Scientist: The target is a DUF3293 domain-containing protein from Acetobacteraceae. What is its site like?

Colleague: A helix and neighbouring loops, rich in arginines, with exposed hydrophobic side chains among them.

Scientist: Here is the target: MTRDAAYRRTLYRSGGVVVRVGWRSASAEAWMARHGAHEAWFLGAWNPFSRRMPPRWNEAAHRRLRRDVASLPASEAEGSLGRWSEDMLLLAARTATIRRLMRRYRQAAVVHVPRQRRARLLWQARPMRSWASKTFQRMGITAG

And the starting binder, a 63-residue miniprotein: VPATEAEFDAAIARVFEALEARIDDEDELLDTVLDFVDVAERHWEDGGDLTPREWLERFLDAR

In silico complex, binder last:
């Protein structure tokens, strides 16, 4: 299964909010309305580079993410697929803030929920080569 | 021979444990582990043959 397909099958939740990539969400609309927001984001700090990290590292990263966004509307959230799950936040933030946090936590993509539109993926603007390749056979130079 | 995914995961865990013993500041610990993974991913992606332990030792020495 491709990484894009996995994201599209993942269920994103925060309290009563339920979101899937490619679908509109009335519960996310209500969350945004409650916070006066025109868009929302599901963003996590777990498993940078899509690498399995130690649980205590992931827990500490999530705590720091909460501090990073303490001045923003945020709710505890989860992304899950089958038995897999990750702690996340549902955030009201500007795109520039989200892109900075994605770089800080080496996240390949986040879920963007624009008001009155289908949820979509926002990919890292300058993807790191390591997340695009899980193989050690590839040799290449990526110039910015 | 490049490291397997299981070997890489195990190495990250060992690196984290070693750094936990040496770094008291949680934010510094988080960033140091991220930097290690970042460098190690590029090394193995580029076909390098240093083990994760060797990278940790070099990383700490360059501190």
């Amino acid at each position: 299964m491709t990484r894009d397909a996995a994201y599209r099958r993942t269920l994103y939740r925060s309290g009563g909010v339920v979101v899937r990539v490619g679908w509109r969400s009335a519960s996310a609309e209500a969350w945004m309305a409650r916070h006066g927001a025109h868009e929302a984001w599901f963003l996590g700090a777990w498993n940078p580079f899509s690498r399995r990290m130690p649980p205590r590292w992931n827990e500490a990263a999530h705590r720091r993410l909460r501090r990073d966004v303490a001045s923003l509307p945020a709710s505890e959230a989860e992304g899950s697929l089958g038995r897999w799950s990750e702690d996340m936040l549902l955030l009201a933030a500007r795109t520039a803030t989200i892109r900075r946090l994605m770089r800080r936590y080496r996240q390949a993509a986040v879920v963007h929920v624009p008001r009155q539109r289908r949820a979509r993926l926002l990919w890292q603007a300058r993807p790191m080569r390591s997340w695009a390749s899980k193989t050690f056979q590839r040799m290449g130079i990526t110039a910015g | 021979v490049p490291a397997t995914e299981a070997e890489f995961d195990a190495a990250i865990a060992r690196v984290f444990e070693a750094l936990e013993a040496r770094i008291d500041d949680e934010d510094e610990l988080l960033d140091t582990v991220l930097d290690f993974v970042d460098v190690a991913e590029r090394h193995w992606e580029d076909g390098g043959d240093l083990t994760p332990r060797e990278w940790l030792e070099r990383f700490l020495d360059a501190r």

Colleague: Every structure and outcome here is a computed prediction, untested by experiment. Substitutions are always in the binder, and the partners they touch belong to the target.

Scientist: The first trial is p.Glu41Gln + p.Glu45Ile, on the binder's second helix. These glutamates form salt bridges with Arg51 and Arg129, respectively. Weaker or stronger?

Colleague: Neither, in the prediction. Gln41 rests on Phe49 and Ile45 has no steady partner, so both bridges seem dispensable here.

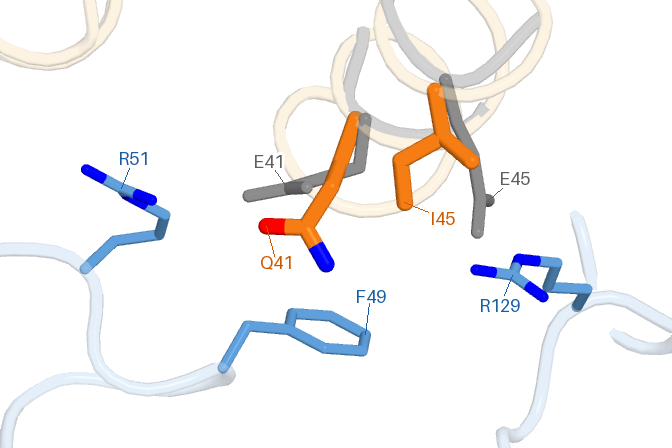
p.Glu41Gln + p.Glu45Ile near Phe49, Arg51 and Arg129, with old side chains gray, new ones orange and target residues blue. Throughout, dashed lines are the polar contacts of just the one model drawn; the text follows the consensus of the predictions, so the two can differ.

Scientist: In the first helix, Phe16 lies against Pro54, Arg56 and Trp57. Would p.Phe16Leu outcompete the best design so far?

Colleague: No, it is predicted to lose badly, and its placement becomes uncertain. Leucine probably cannot replace the ring's broad, flat surface.

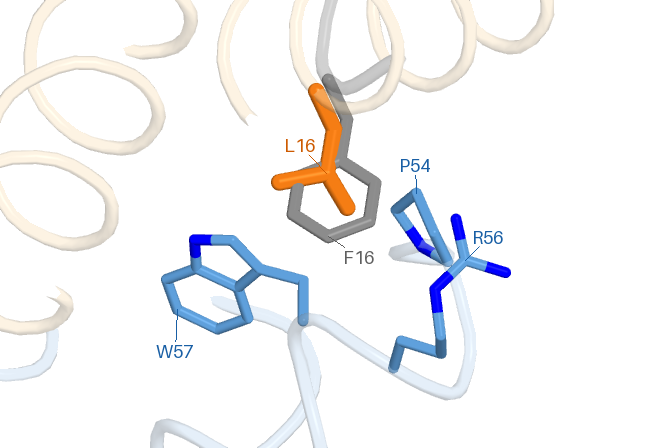
p.Phe16Leu, overlaid on the earlier pose, near Pro54, Arg56 and Trp57.

Scientist: Next is p.Trp44Asn + p.Asp46Ala, where neither original residue steadily touches the target. Up, down or flat?

Colleague: Predicted binding is flat. The replacements also lack partners, which probably explains it.

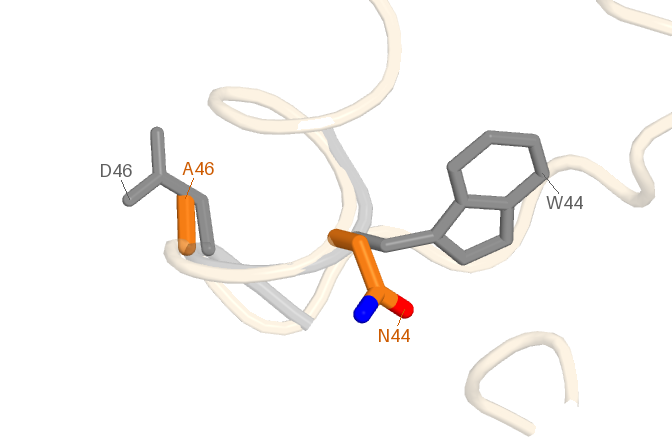
p.Trp44Asn + p.Asp46Ala, with no target residue close enough to draw.

Scientist: Leu34, midway along the second helix, contacts Pro48, Trp57 and Arg106. Is p.Leu34Trp beneficial?

Colleague: Yes, predicted binding improves, and this becomes the best design so far. Trp34 spans Pro48, Arg51, Met53, Arg106 and Arg126. Its large ring plausibly suits both hydrophobic surfaces and arginines, outweighing the binder's lost contacts with Phe49.

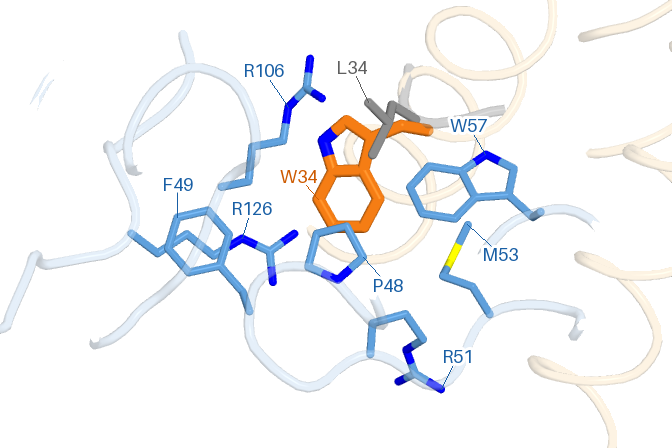
p.Leu34Trp among Pro48, Arg51, Met53, Trp57, Arg106 and Arg126.

Scientist: In the third helix, Arg58 leans on Ile141. How does p.Arg58Ala compare?

Colleague: It should bind about equally well. Ala58 only grazes Met139, but the binder's Phe36 and Phe59 reach Phe136, perhaps compensating.

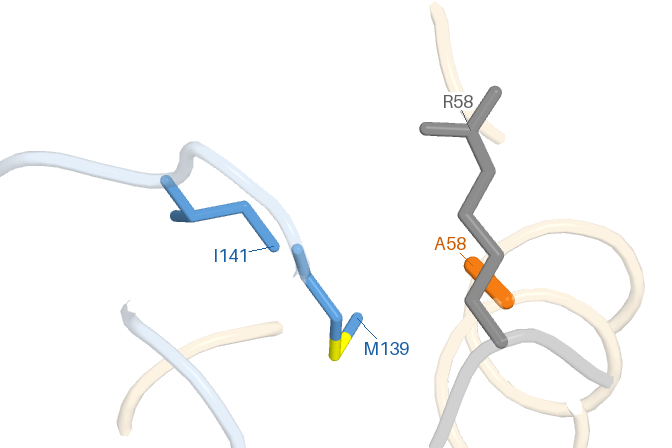
p.Arg58Ala beside Met139 and Ile141.

Scientist: Take p.Phe16Tyr + p.His43Tyr. Phe16 still covers Pro54, Arg56 and Trp57, while His43 brushes Ile141. Weaker or stronger?

Colleague: Neither, as modelled. Tyr16 loses Pro54, while Tyr43 settles against Trp131 and Ile141. The effects may cancel, or both be small.

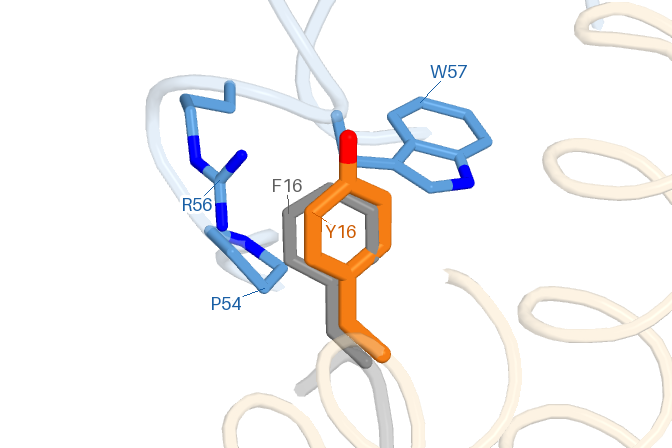
p.Phe16Tyr near Pro54, Arg56 and Trp57.

Scientist: Now p.His43Tyr + p.Trp55Phe. His43 skims Ile141, and Trp55 meets Phe136, Met139 and Ile141. Would this outcompete the best design so far?

Colleague: Yes, by prediction, and both are kept. Phe55 retains those partners, while Tyr43 contacts Trp131, Phe136 and Ile141. The rings may fit this hydrophobic patch better together, though neither can take sole credit.

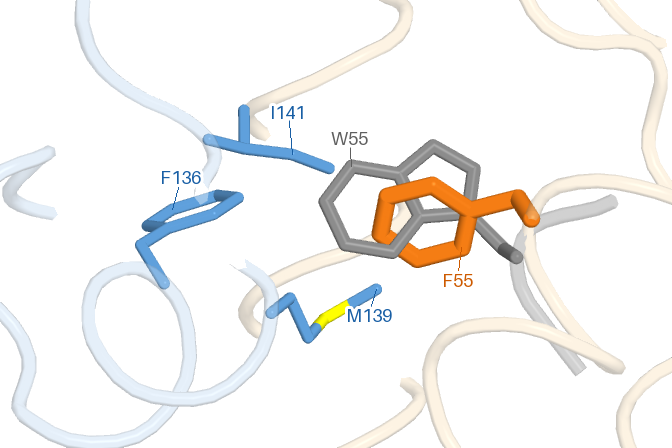
p.Trp55Phe against Phe136, Met139 and Ile141.

Scientist: Phe8 sits against Arg51, and Phe59 against Thr135 and Met139. With p.Phe8Tyr + p.Phe59Ala, is binding up, down or flat?

Colleague: Down, in the prediction. Tyr8 keeps Arg51, but Ala59 reaches only Met139. Reduced hydrophobic cover could be responsible, though the added hydroxyl cannot be excluded.

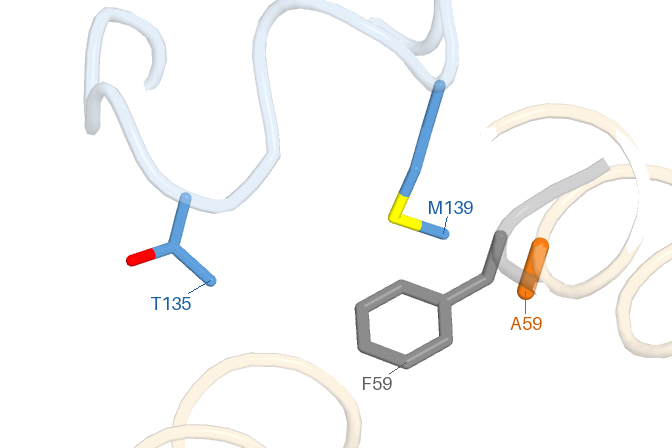
p.Phe59Ala near Thr135 and Met139.

Scientist: Trp34 touches Pro48, Arg51, Met53, Arg106 and Arg126. Does p.Trp34Gly help?

Colleague: No, it is predicted to be very detrimental. Gly34 scarcely reaches Trp57 and Arg106. Glycine probably leaves a cavity and loosens the helix, and new salt bridges to Arg106 do not compensate.

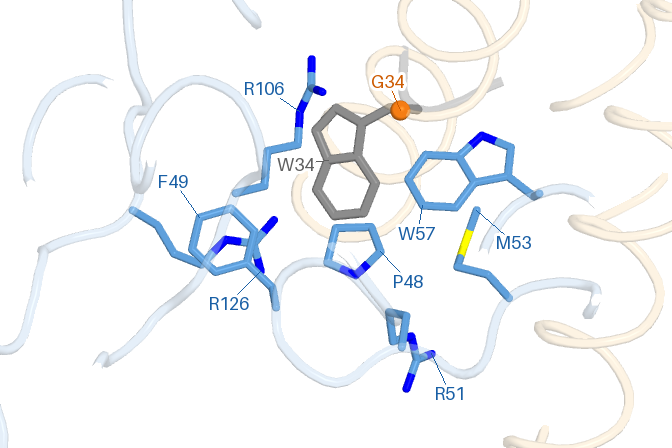
p.Trp34Gly among Pro48, Arg51, Met53, Trp57, Arg106 and Arg126.

Scientist: Glu26 touches Ala60 and pairs with Arg63, while Ala62 nestles against Arg138 and Met139. How does p.Glu26Trp + p.Ala62Asp compare?

Colleague: Its predicted binding is far weaker. Trp26 contacts Arg56 and Ala60 without the salt bridge, and Asp62 loses Met139. Either lost charge pairing or an acid beside a hydrophobic patch could explain it.

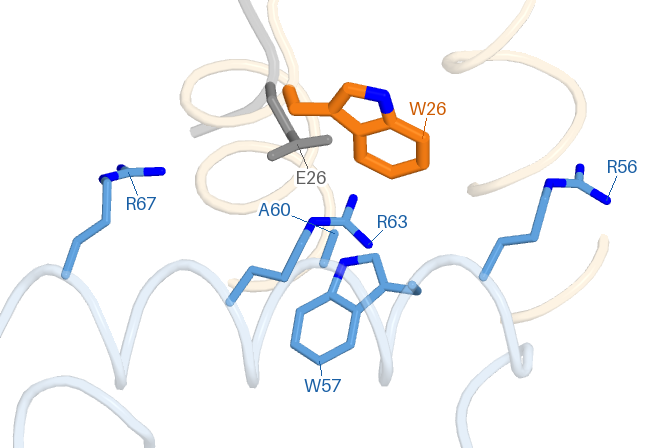
p.Glu26Trp near Arg56, Ala60 and Arg63.

Scientist: Consider p.Val15Ala + p.Asp38Glu. Val15 has no steady partner, while Asp38 bridges to Arg126 and touches Arg129. Weaker or stronger?

Colleague: Stronger, as computed, so both carry forward. Glu38 keeps the Arg126 bridge, Ala15 has no partner, and the binder's Ala62 gains a backbone hydrogen bond to Arg138. Glutamate's reach and both residues' liking for helices may help, but the contacts do not settle it.

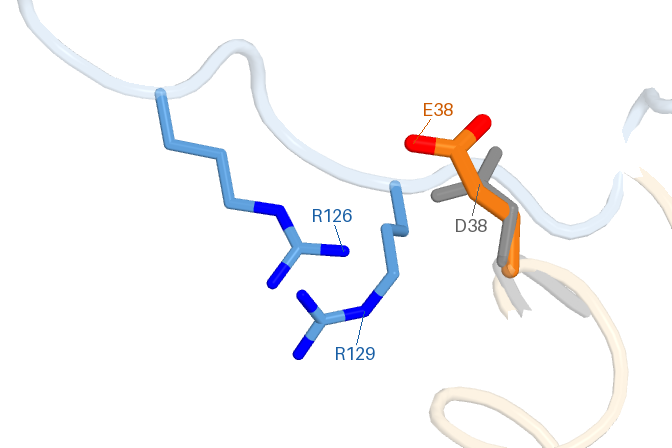
p.Asp38Glu near Arg126 and Arg129.

Scientist: Arg58 now rests on Met139 and hydrogen-bonds to its backbone. Would p.Arg58Ile outcompete the best design so far?

Colleague: Plausibly not; the predictions look evenly matched. Ile58 still touches Met139, suggesting the hydrogen bond adds little.

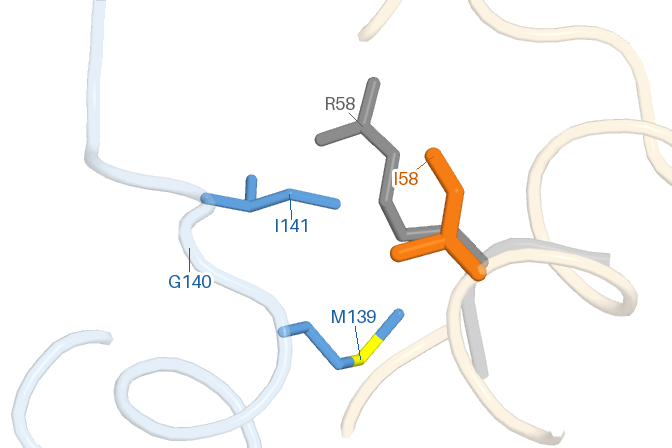
p.Arg58Ile near Met139, Gly140 and Ile141.

Scientist: Then p.Glu45Arg + p.Arg58Leu, replacing the residues that bridge to Arg129 and bond to Met139. Up, down or flat?

Colleague: Flat, by prediction. Arg45 lies against Met128 and Leu58 against Met139. Even charge reversal is tolerated, perhaps because position 45 is peripheral.

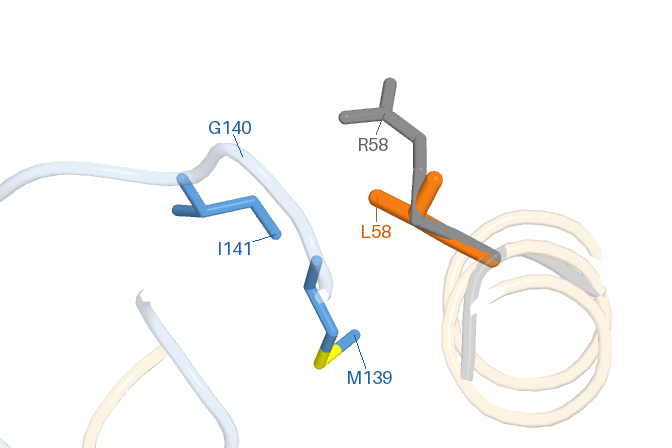
p.Arg58Leu near Met139, Gly140 and Ile141.

Scientist: Glu5 pairs with Arg51, and Phe16 contacts Pro54, Arg56 and Trp57. Is p.Glu5Asp + p.Phe16Tyr beneficial?

Colleague: No, it is predicted to be inconsequential. The shorter Asp5 hardly reaches Arg51, while Tyr16 keeps all its partners. Either ring seems to serve.

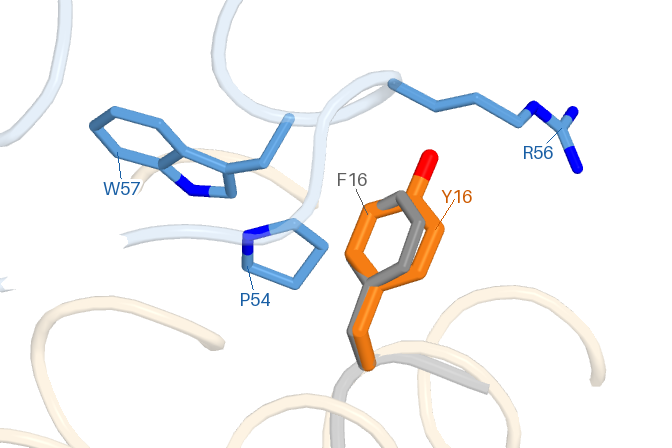
p.Phe16Tyr against Pro54, Arg56 and Trp57.

Scientist: Glu20 bridges to Arg56, and Leu30 fits among Trp57, Ala60, Ala61 and Arg64. How does p.Glu20Tyr + p.Leu30Asn compare?

Colleague: Expected binding is about the same. Tyr20 just brushes Arg56. Asn30 covers less surface but adds hydrogen bonds to Trp57, which may make up the difference.

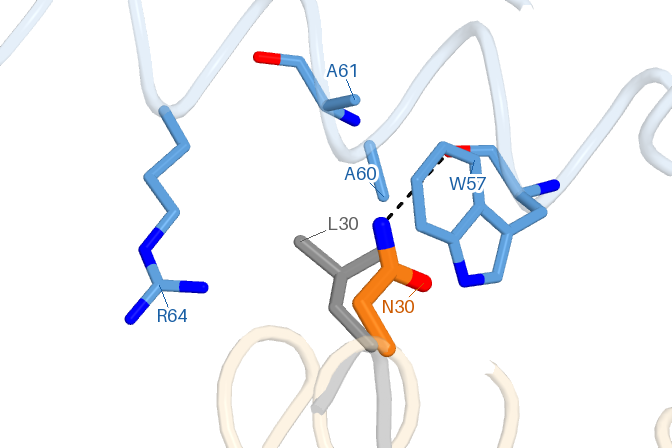
p.Leu30Asn near Trp57, Ala60, Ala61 and Arg64.

Scientist: Try p.Glu26Phe + p.Glu41Lys. Glu26 meets Ala60 and Arg63, and Glu41 now pairs with Arg51, Arg126 and Arg129. Weaker or stronger?

Colleague: Much weaker, in the prediction. Phe26 contacts Ala60 and Arg64, Lys41 finds no steady partner, and both acids' bridges vanish. The arginines probably repel lysine, but the ring at 26 may share the blame.

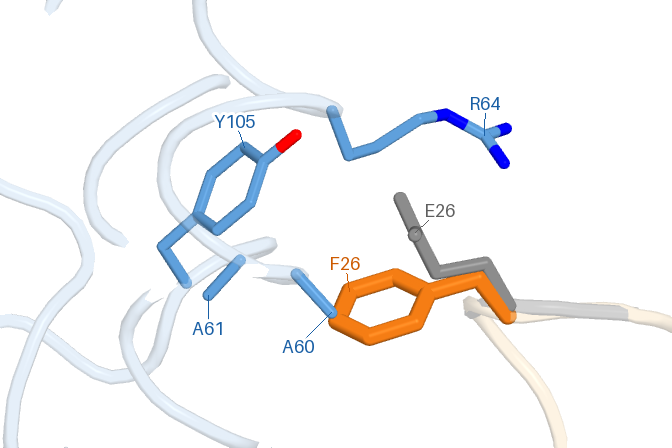
p.Glu26Phe near Ala60, Ala61, Arg64 and Tyr105.

Scientist: Asp35 hydrogen-bonds to Thr135, and Arg42 lies along Arg129, Trp131 and Phe136. Would p.Asp35Lys + p.Arg42Leu outcompete the best design so far?

Colleague: Probably not; they are predicted to tie. Lys35 touches Trp131 and Thr135, and Leu42 keeps Arg129 and Phe136. That packing may offset Lys35's unfavorable closeness to Arg138.

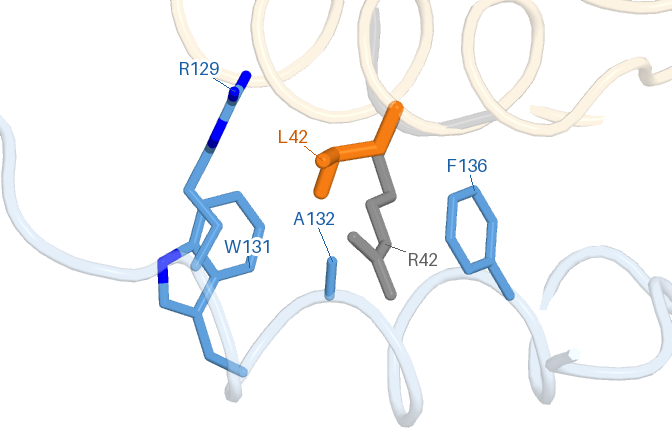
p.Arg42Leu near Arg129, Trp131 and Phe136.

Scientist: Glu45 pairs with Arg129. With p.Glu45Gln, is binding up, down or flat?

Colleague: Flat, as modelled. Gln45 merely grazes Met128, again suggesting that this bridge is optional.

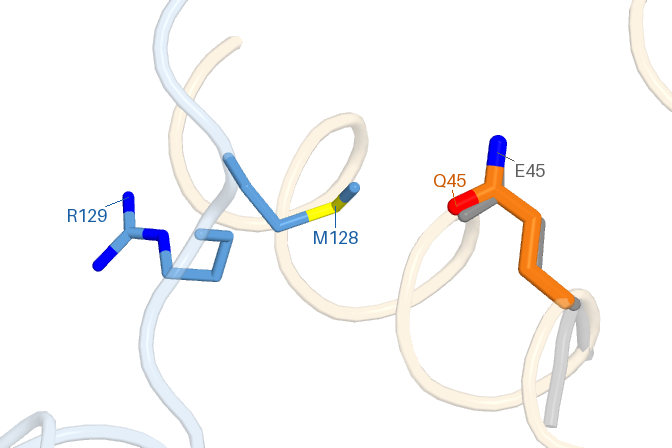
p.Glu45Gln near Met128 and Arg129.

Scientist: Which design is best overall?

Colleague: The one with p.Val15Ala + p.Leu34Trp + p.Asp38Glu + p.His43Tyr + p.Trp55Phe. It is predicted to bind far better than the start, with a confidently modelled interface: VPATEAEFDAAIARAFEALEARIDDEDELLDTVWDFVEVAERYWEDGGDLTPREFLERFLDAR

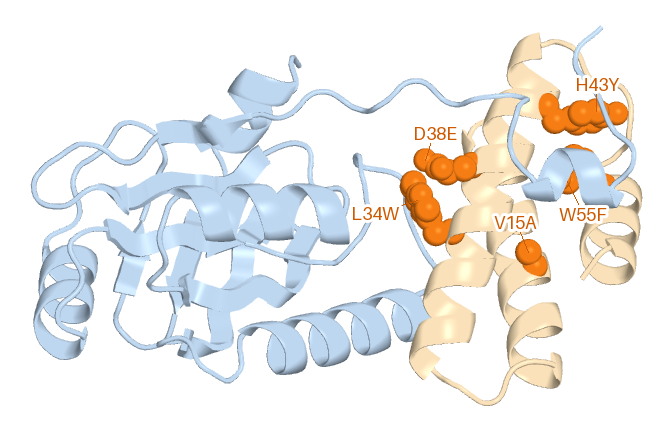
The final complex, with the target pale blue, the binder pale orange and the changed side chains as orange spheres.

Scientist: What does this target want from a binder?

Colleague: The predictions favor two aromatic anchors: phenylalanine or tyrosine at binder position 16, against the target's Trp57, and tryptophan at 34, among its Pro48, Met53 and nearby arginines. They also favor Tyr43, Phe55 and Phe59 over the target's hydrophobic patch from Trp131 to Ile141, and glutamates at 26, 38 and 41 facing its arginines, although that evidence comes from paired substitutions.

Positions 45 and 58 tolerate variety. The predictions argue most clearly against shrinking either anchor, and also against a bulky ring at 26 combined with aspartate at 62 or lysine at 41.